The target was a nucleotidyltransferase domain-containing protein from a Spirochaetaceae bacterium, possibly a single domain of it.

Target sequence: MSGDTTVVVSDEFRADVERAIEVLRSEGAKEIYVFGSIVEPESQRSPSDLDLAVSGLPPERFFHVHGVLLGELEHEFDLVDLDQDSRFVRALREWGTLERVG

Starting minibinder, 94 residues: GRRFFQRIFKRLRKMDTKEVLEALRDLIKKVSSSVFENESAAKYVFGFIYAASRRIKDSEDRGRLLRLARDLVERFKKAGVDTERFEWALRDMQ

A model of the two together, with the target as the first chain:
Amino acid sequence: MSGDTTVVVSDEFRADVERAIEVLRSEGAKEIYVFGSIVEPESQRSPSDLDLAVSGLPPERFFHVHGVLLGELEHEFDLVDLDQDSRFVRALREWGTLERVG
Amino acid sequence: GRRFFQRIFKRLRKMDTKEVLEALRDLIKKVSSSVFENESAAKYVFGFIYAASRRIKDSEDRGRLLRLARDLVERFKKAGVDTERFEWALRDMQ
């Protein structure tokens, strides 16, 4: 239910999350998530990155989108393609907390 | 730490072609001397190469950039990194 980033992130990340959603959707992404420190309890108030995960993004657009975000986002970020076949993606899907934001 | 890549990106945007190519070569050497299982760093470095490819027009300089990109992709393949997205981007750069 909750895709509301207000509950789990500060206002300074909110603008970057909204911008990332706009960029990712404009390039064909179907599902957009946040994960990592920004979805953890407020007692861990020092998230260092905006950790983004996406599904449905055409593979050939990944580095184009990554480059746009490099120029537009205020904070450092990671963009993870959930359609990638890797140990990290499998672990994220099995053990991680993914919160849908778009 | 993580502000490292944002700071590098800002510097690269202001560099001329010779400076960009030299900086990327040095960055790739630094990344290659570390554990290649860090996919985030690989994405940033390749992202810098990709961004440079959109600004560099001279065919010889583009050839040098493509050589750097191919070298990085090969090193990541050897380290077991999934390079599908990198290879798509490499094709698009040509």

The site combined a helical face, bearing Phe62, Phe63, His66 and Leu70, with an acidic loop and strand, bearing Glu76, Asp78 and Asp81. The binder met it mainly through helices 1, 3 and 5.

All structures and binding outcomes here were computed, not measured. Each variant was made from the best design so far, the incumbent, and compared with it.

## Variant 1: G47T

The binder carrying G47T showed a predicted gain in affinity and became the incumbent. In helix 3, glycine had only grazed target Phe63. Threonine hydrogen-bonded to target His66 and rested against it and Leu70, probably filling unused space with a side chain both polar and apolar.

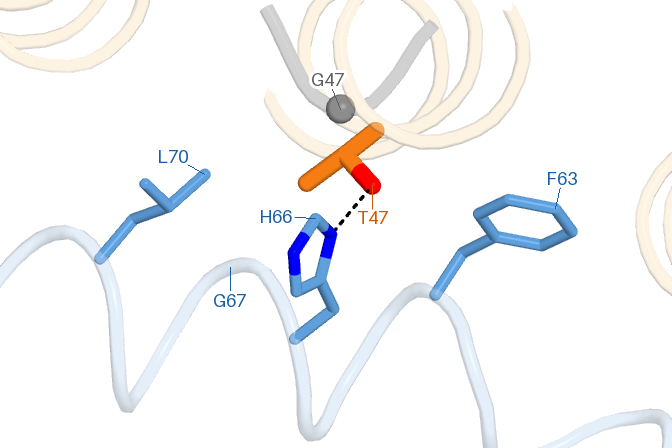
G47T beside target Phe63, His66 and Leu70, with the old residue gray, the new orange and the target blue. The close-ups each come from a single predicted structure, whose polar contacts are dashed; the text counts only contacts that most of the models share.

## Variant 2: F9K/A89D

The predicted effect of F9K/A89D was much weaker binding. Phe9 in helix 1 had covered target Gly67, Leu70 and Gly71, while Ala89 in helix 5 had touched target Phe63. No reliable pose emerged, plausibly because both swaps brought charge to apolar surfaces.

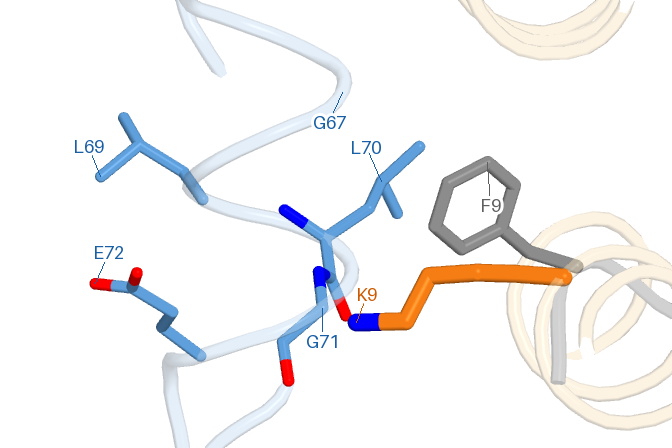
F9K, laid onto the earlier design's pose, near target Gly67, Leu70 and Gly71.

## Variant 3: Y50R/D92N

The computed effect of Y50R/D92N was detrimental. Like tyrosine, Arg50 in helix 3 lay against target Phe63 and His64, and binder residue 92 stayed peripheral. An aromatic ring may have suited those target rings better, though neither swap was tested alone.

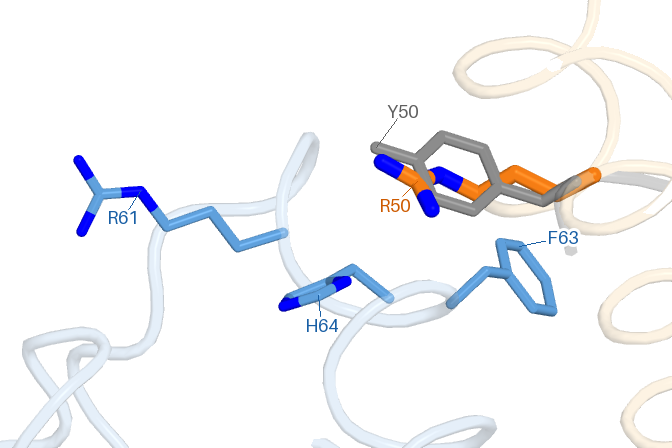
Y50R beside target Arg61, Phe63 and His64.

## Variant 4: R13P/R85Y

With R13P/R85Y, predicted affinity was about unchanged, and the incumbent stayed. In helix 5, Arg85 had touched target Phe63; tyrosine added Pro59, Phe62, Gln84 and a hydrogen bond to Asp81. Binder Pro13 made no lasting contact and may have offset any benefit by straining helix 1.

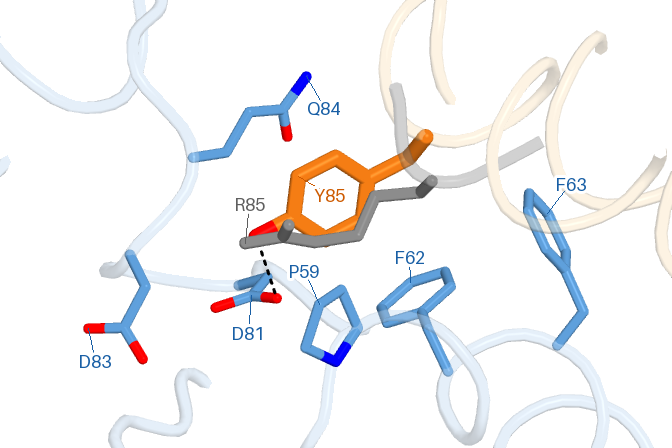
R85Y among target Pro59, Phe62, Phe63, Asp81 and Gln84.

## Variant 5: R3Q

R3Q was expected to make binding neither stronger nor weaker, and was dropped. Both side chains leaned from helix 1 onto target Glu76, suggesting that the positive charge was dispensable.

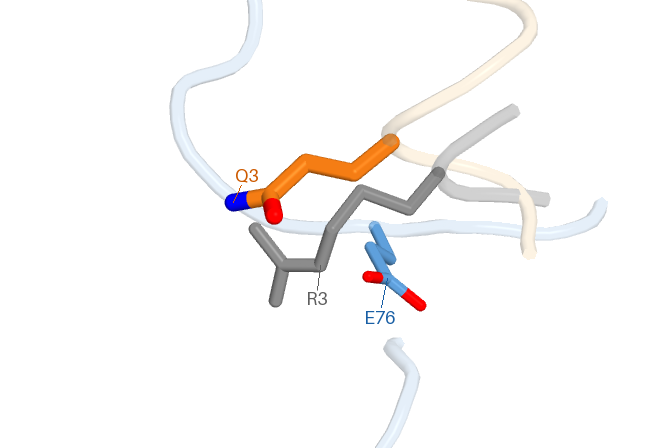
R3Q next to target Glu76.

## Variant 6: D16N/R85N

The modelled effect of D16N/R85N was favorable, and both swaps were kept. Binder residue 85 traded target Phe63 for Phe62 and hydrogen-bonded to Asp81 and Gln84, as befits an amide that can both donate and accept. Binder loop residue 16 had no steady contact before or after, so Asn85 was the likelier, though unproven, cause.

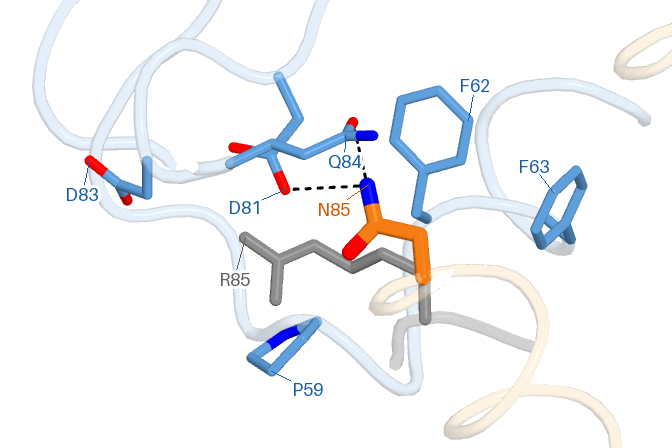
R85N among target Phe62, Phe63, Asp81 and Gln84.

## Variant 7: F9Y/F46D

The binder carrying F9Y/F46D showed a large predicted loss of affinity and could not be placed with confidence. Phe46 in helix 3 had lain against target Phe63, a poor partner for a carboxylate. The hydroxyl added at binder position 9 may also have crowded target Gly67 and Gly71.

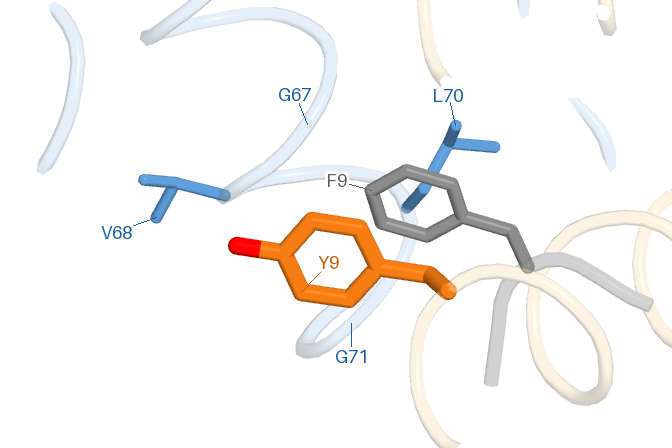
F9Y near target Gly67, Leu70 and Gly71.

## Variant 8: Y44W/E84K

Y44W/E84K was predicted to weaken binding. Trp44 in helix 3 retained contact with target His66 and Leu70 and touched Phe77, but lacked tyrosine's hydrogen bond to the Phe77 backbone. Binder residue 84 lost its faint contacts, and binder Phe9 left target Gly67. The bulkier ring may have disturbed nearby packing.

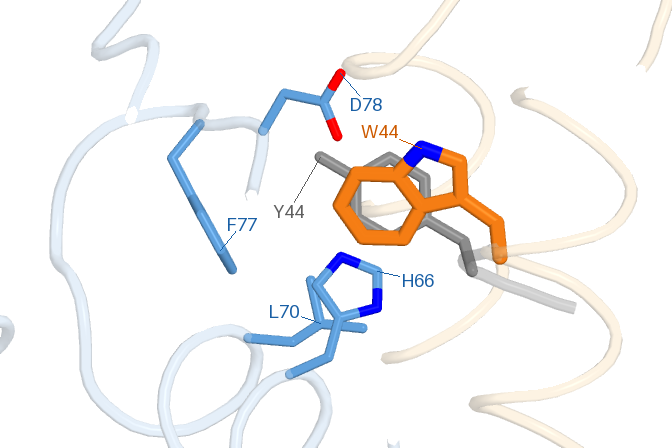
Y44W beside target His66, Leu70 and Phe77.

## Variant 9: R2K/Q6M

The computed effect of R2K/Q6M was favorable, giving a new incumbent. In helix 1, Lys2 preserved the salt bridge to target Asp49 and added a hydrogen bond to the Phe77 backbone. Binder Met6 gave up glutamine's hydrogen bond to the target His75 backbone but spread across Leu70, Leu73, His75, Glu76 and Phe77. Its flexible apolar chain, the lysine's new bond, or both could have helped.

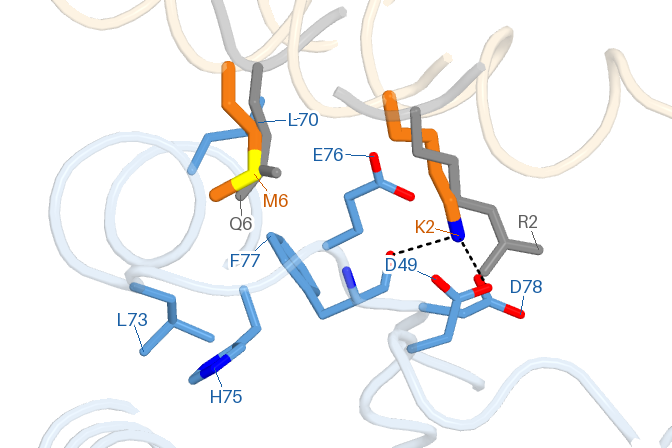
R2K/Q6M with target Asp49, Leu70, Leu73, His75, Glu76 and Phe77.

## Variant 10: K43Y/F46N

With K43Y/F46N, predicted affinity fell sharply, and no dependable pose was found. Lys43 in helix 3 had lain along target Phe62, Phe63 and His66, its amine pairing with Asp78 and the Leu79 backbone. Tyrosine could not supply that salt bridge, and F46N removed a ring from beside target Phe63, so either swap might have been responsible.

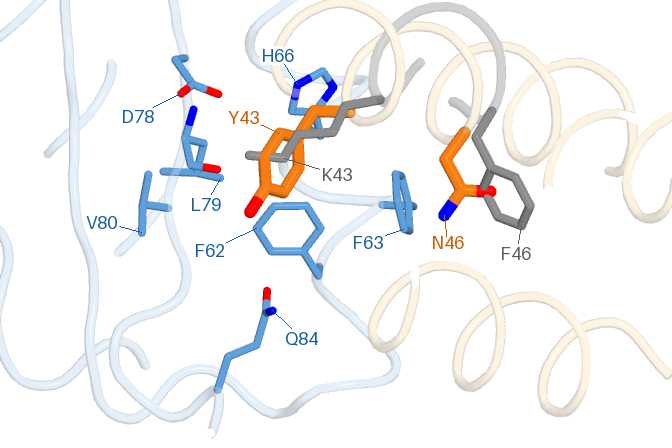
K43Y/F46N, laid onto the earlier design's pose, near target Phe62, Phe63, Asp78 and Leu79.

## Variant 11: M6F/Y50Q

The expected effect of M6F/Y50Q was far weaker binding. Binder Phe6 kept most of methionine's partners but lost target Leu73, while binder Gln50 scarcely reached target Phe63 and His64. Together with variant 3, this hinted that the Tyr50 ring mattered.

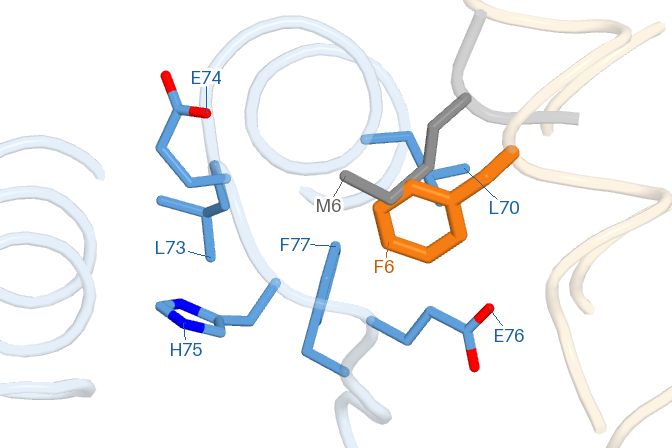
M6F beside target Leu70, Leu73, His75, Glu76 and Phe77.

## Variant 12: F9L/Y44L

The modelled effect of F9L/Y44L was detrimental. Both leucines touched only Leu70 on the target, abandoning the rings' contacts with Gly67, Gly71, His66 and Phe77. Reduced coverage may explain the loss, and binder Arg54 also came near the like-charged target Arg61.

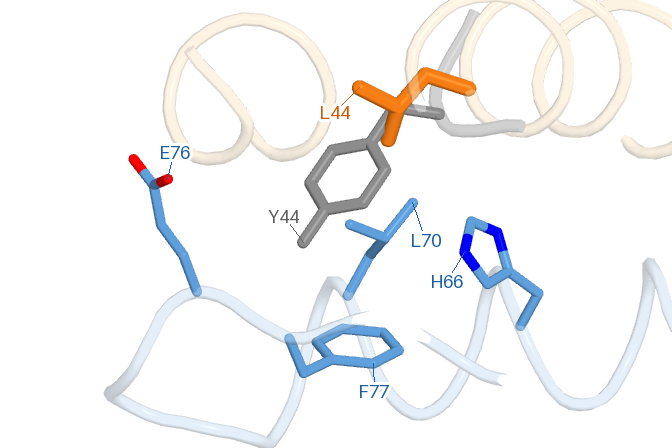
Y44L near target His66, Leu70 and Phe77.

## Variant 13: E84R

The binder carrying E84R showed essentially no change in predicted affinity and was set aside. Residue 84 in helix 5 lost its hydrogen bond to the target Asp85 backbone and only brushed Asp83. Binder Asp82 bonded to that backbone instead, perhaps compensating.

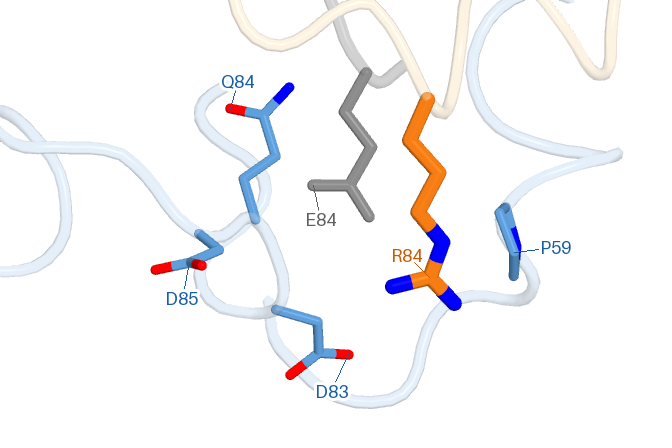
E84R near target Asp83, Gln84 and Asp85.

## Variant 14: Y44D/F86S

Y44D/F86S was predicted to strengthen binding and was carried forward. Binder Asp44 lost tyrosine's bond to the target Phe77 backbone and nearly all its packing, while Ser86 in helix 5 still touched target Phe63. Binder Phe5 and Asp82 gained contacts with target Leu70 and Asp85, respectively, but binder Lys2 lost its salt bridge. These contacts did not readily explain the gain.

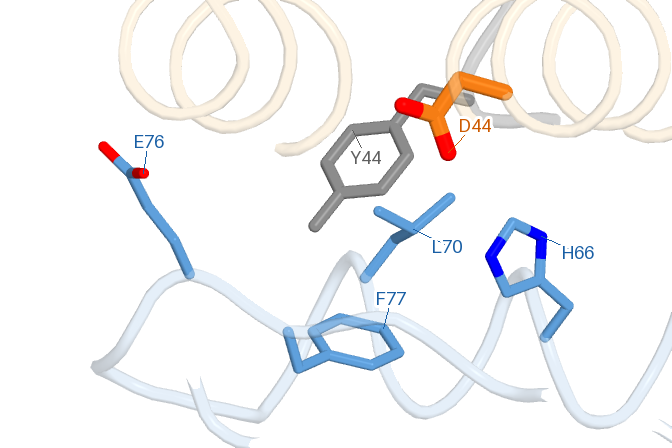
Y44D near target His66, Leu70 and Phe77.

## Variant 15: D82A/W88A

The computed effect of D82A/W88A was neutral, so the incumbent remained. Binder loop residue 82 let go of target Asp85 but kept Gln84, and Ala88 in helix 5 still met target Pro59 and Glu60. Neither original side chain appeared essential.

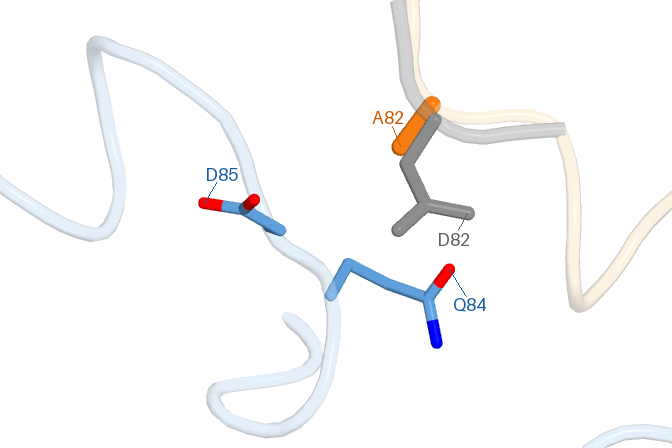
D82A beside target Gln84 and Asp85.

## Variant 16: D82K/N85L

Against the incumbent, D82K/N85L showed a large predicted loss of affinity. Binder Lys82 shifted from target Gln84 and Asp85 to target Ser86. Binder Leu85 packed more widely than asparagine but could not hydrogen-bond to target Asp81, perhaps leaving that carboxylate poorly satisfied. The charge reversal may also have contributed.

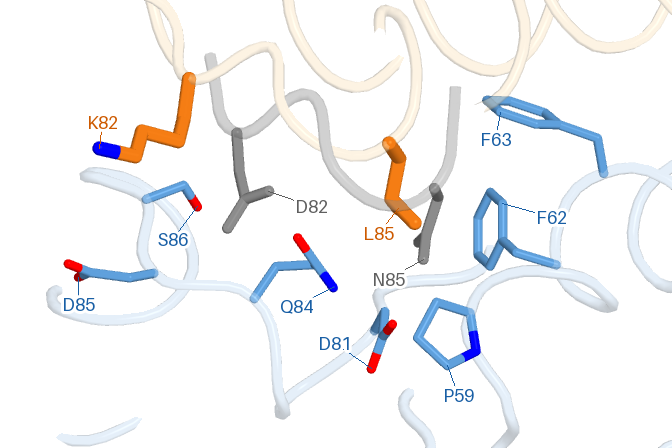
D82K/N85L with target Phe62, Phe63, Asp81, Gln84, Asp85 and Ser86.

## The resulting interface

The best design was variant 14, which had accumulated R2K/Q6M/D16N/Y44D/G47T/R85N/F86S. It was predicted to bind far better than the start, with a confidently modelled interface.

Final sequence: GKRFFMRIFKRLRKMNTKEVLEALRDLIKKVSSSVFENESAAKDVFTFIYAASRRIKDSEDRGRLLRLARDLVERFKKAGVDTENSEWALRDMQ

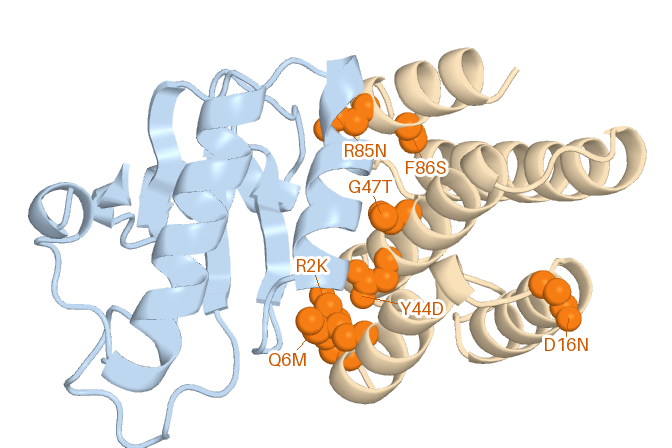
The final complex, with the target pale blue, the binder pale orange and side chains differing from the start as orange spheres.

Most swaps came in pairs, so preferences at single positions were largely inferred. In helix 3, the predictions favored threonine at 47 against target His66 and Leu70, lysine at 43 reaching target Asp78, and aromatic rings at 46 and 50 around target Phe63. In helix 1, they favored lysine at 2, flexible methionine at 6 and phenylalanine at 9 over the target's helical glycines. In helix 5, they favored a small amide at 85, bonded to target Asp81.

Binder positions 3, 84 and 88 appeared tolerant, and position 44 needed no ring when aspartate came with serine at 86. The predictions argued against putting charge at binder positions 9, 46 or 89, removing the rings at 46 and 50, and giving up the polar bonds at 43 and 85.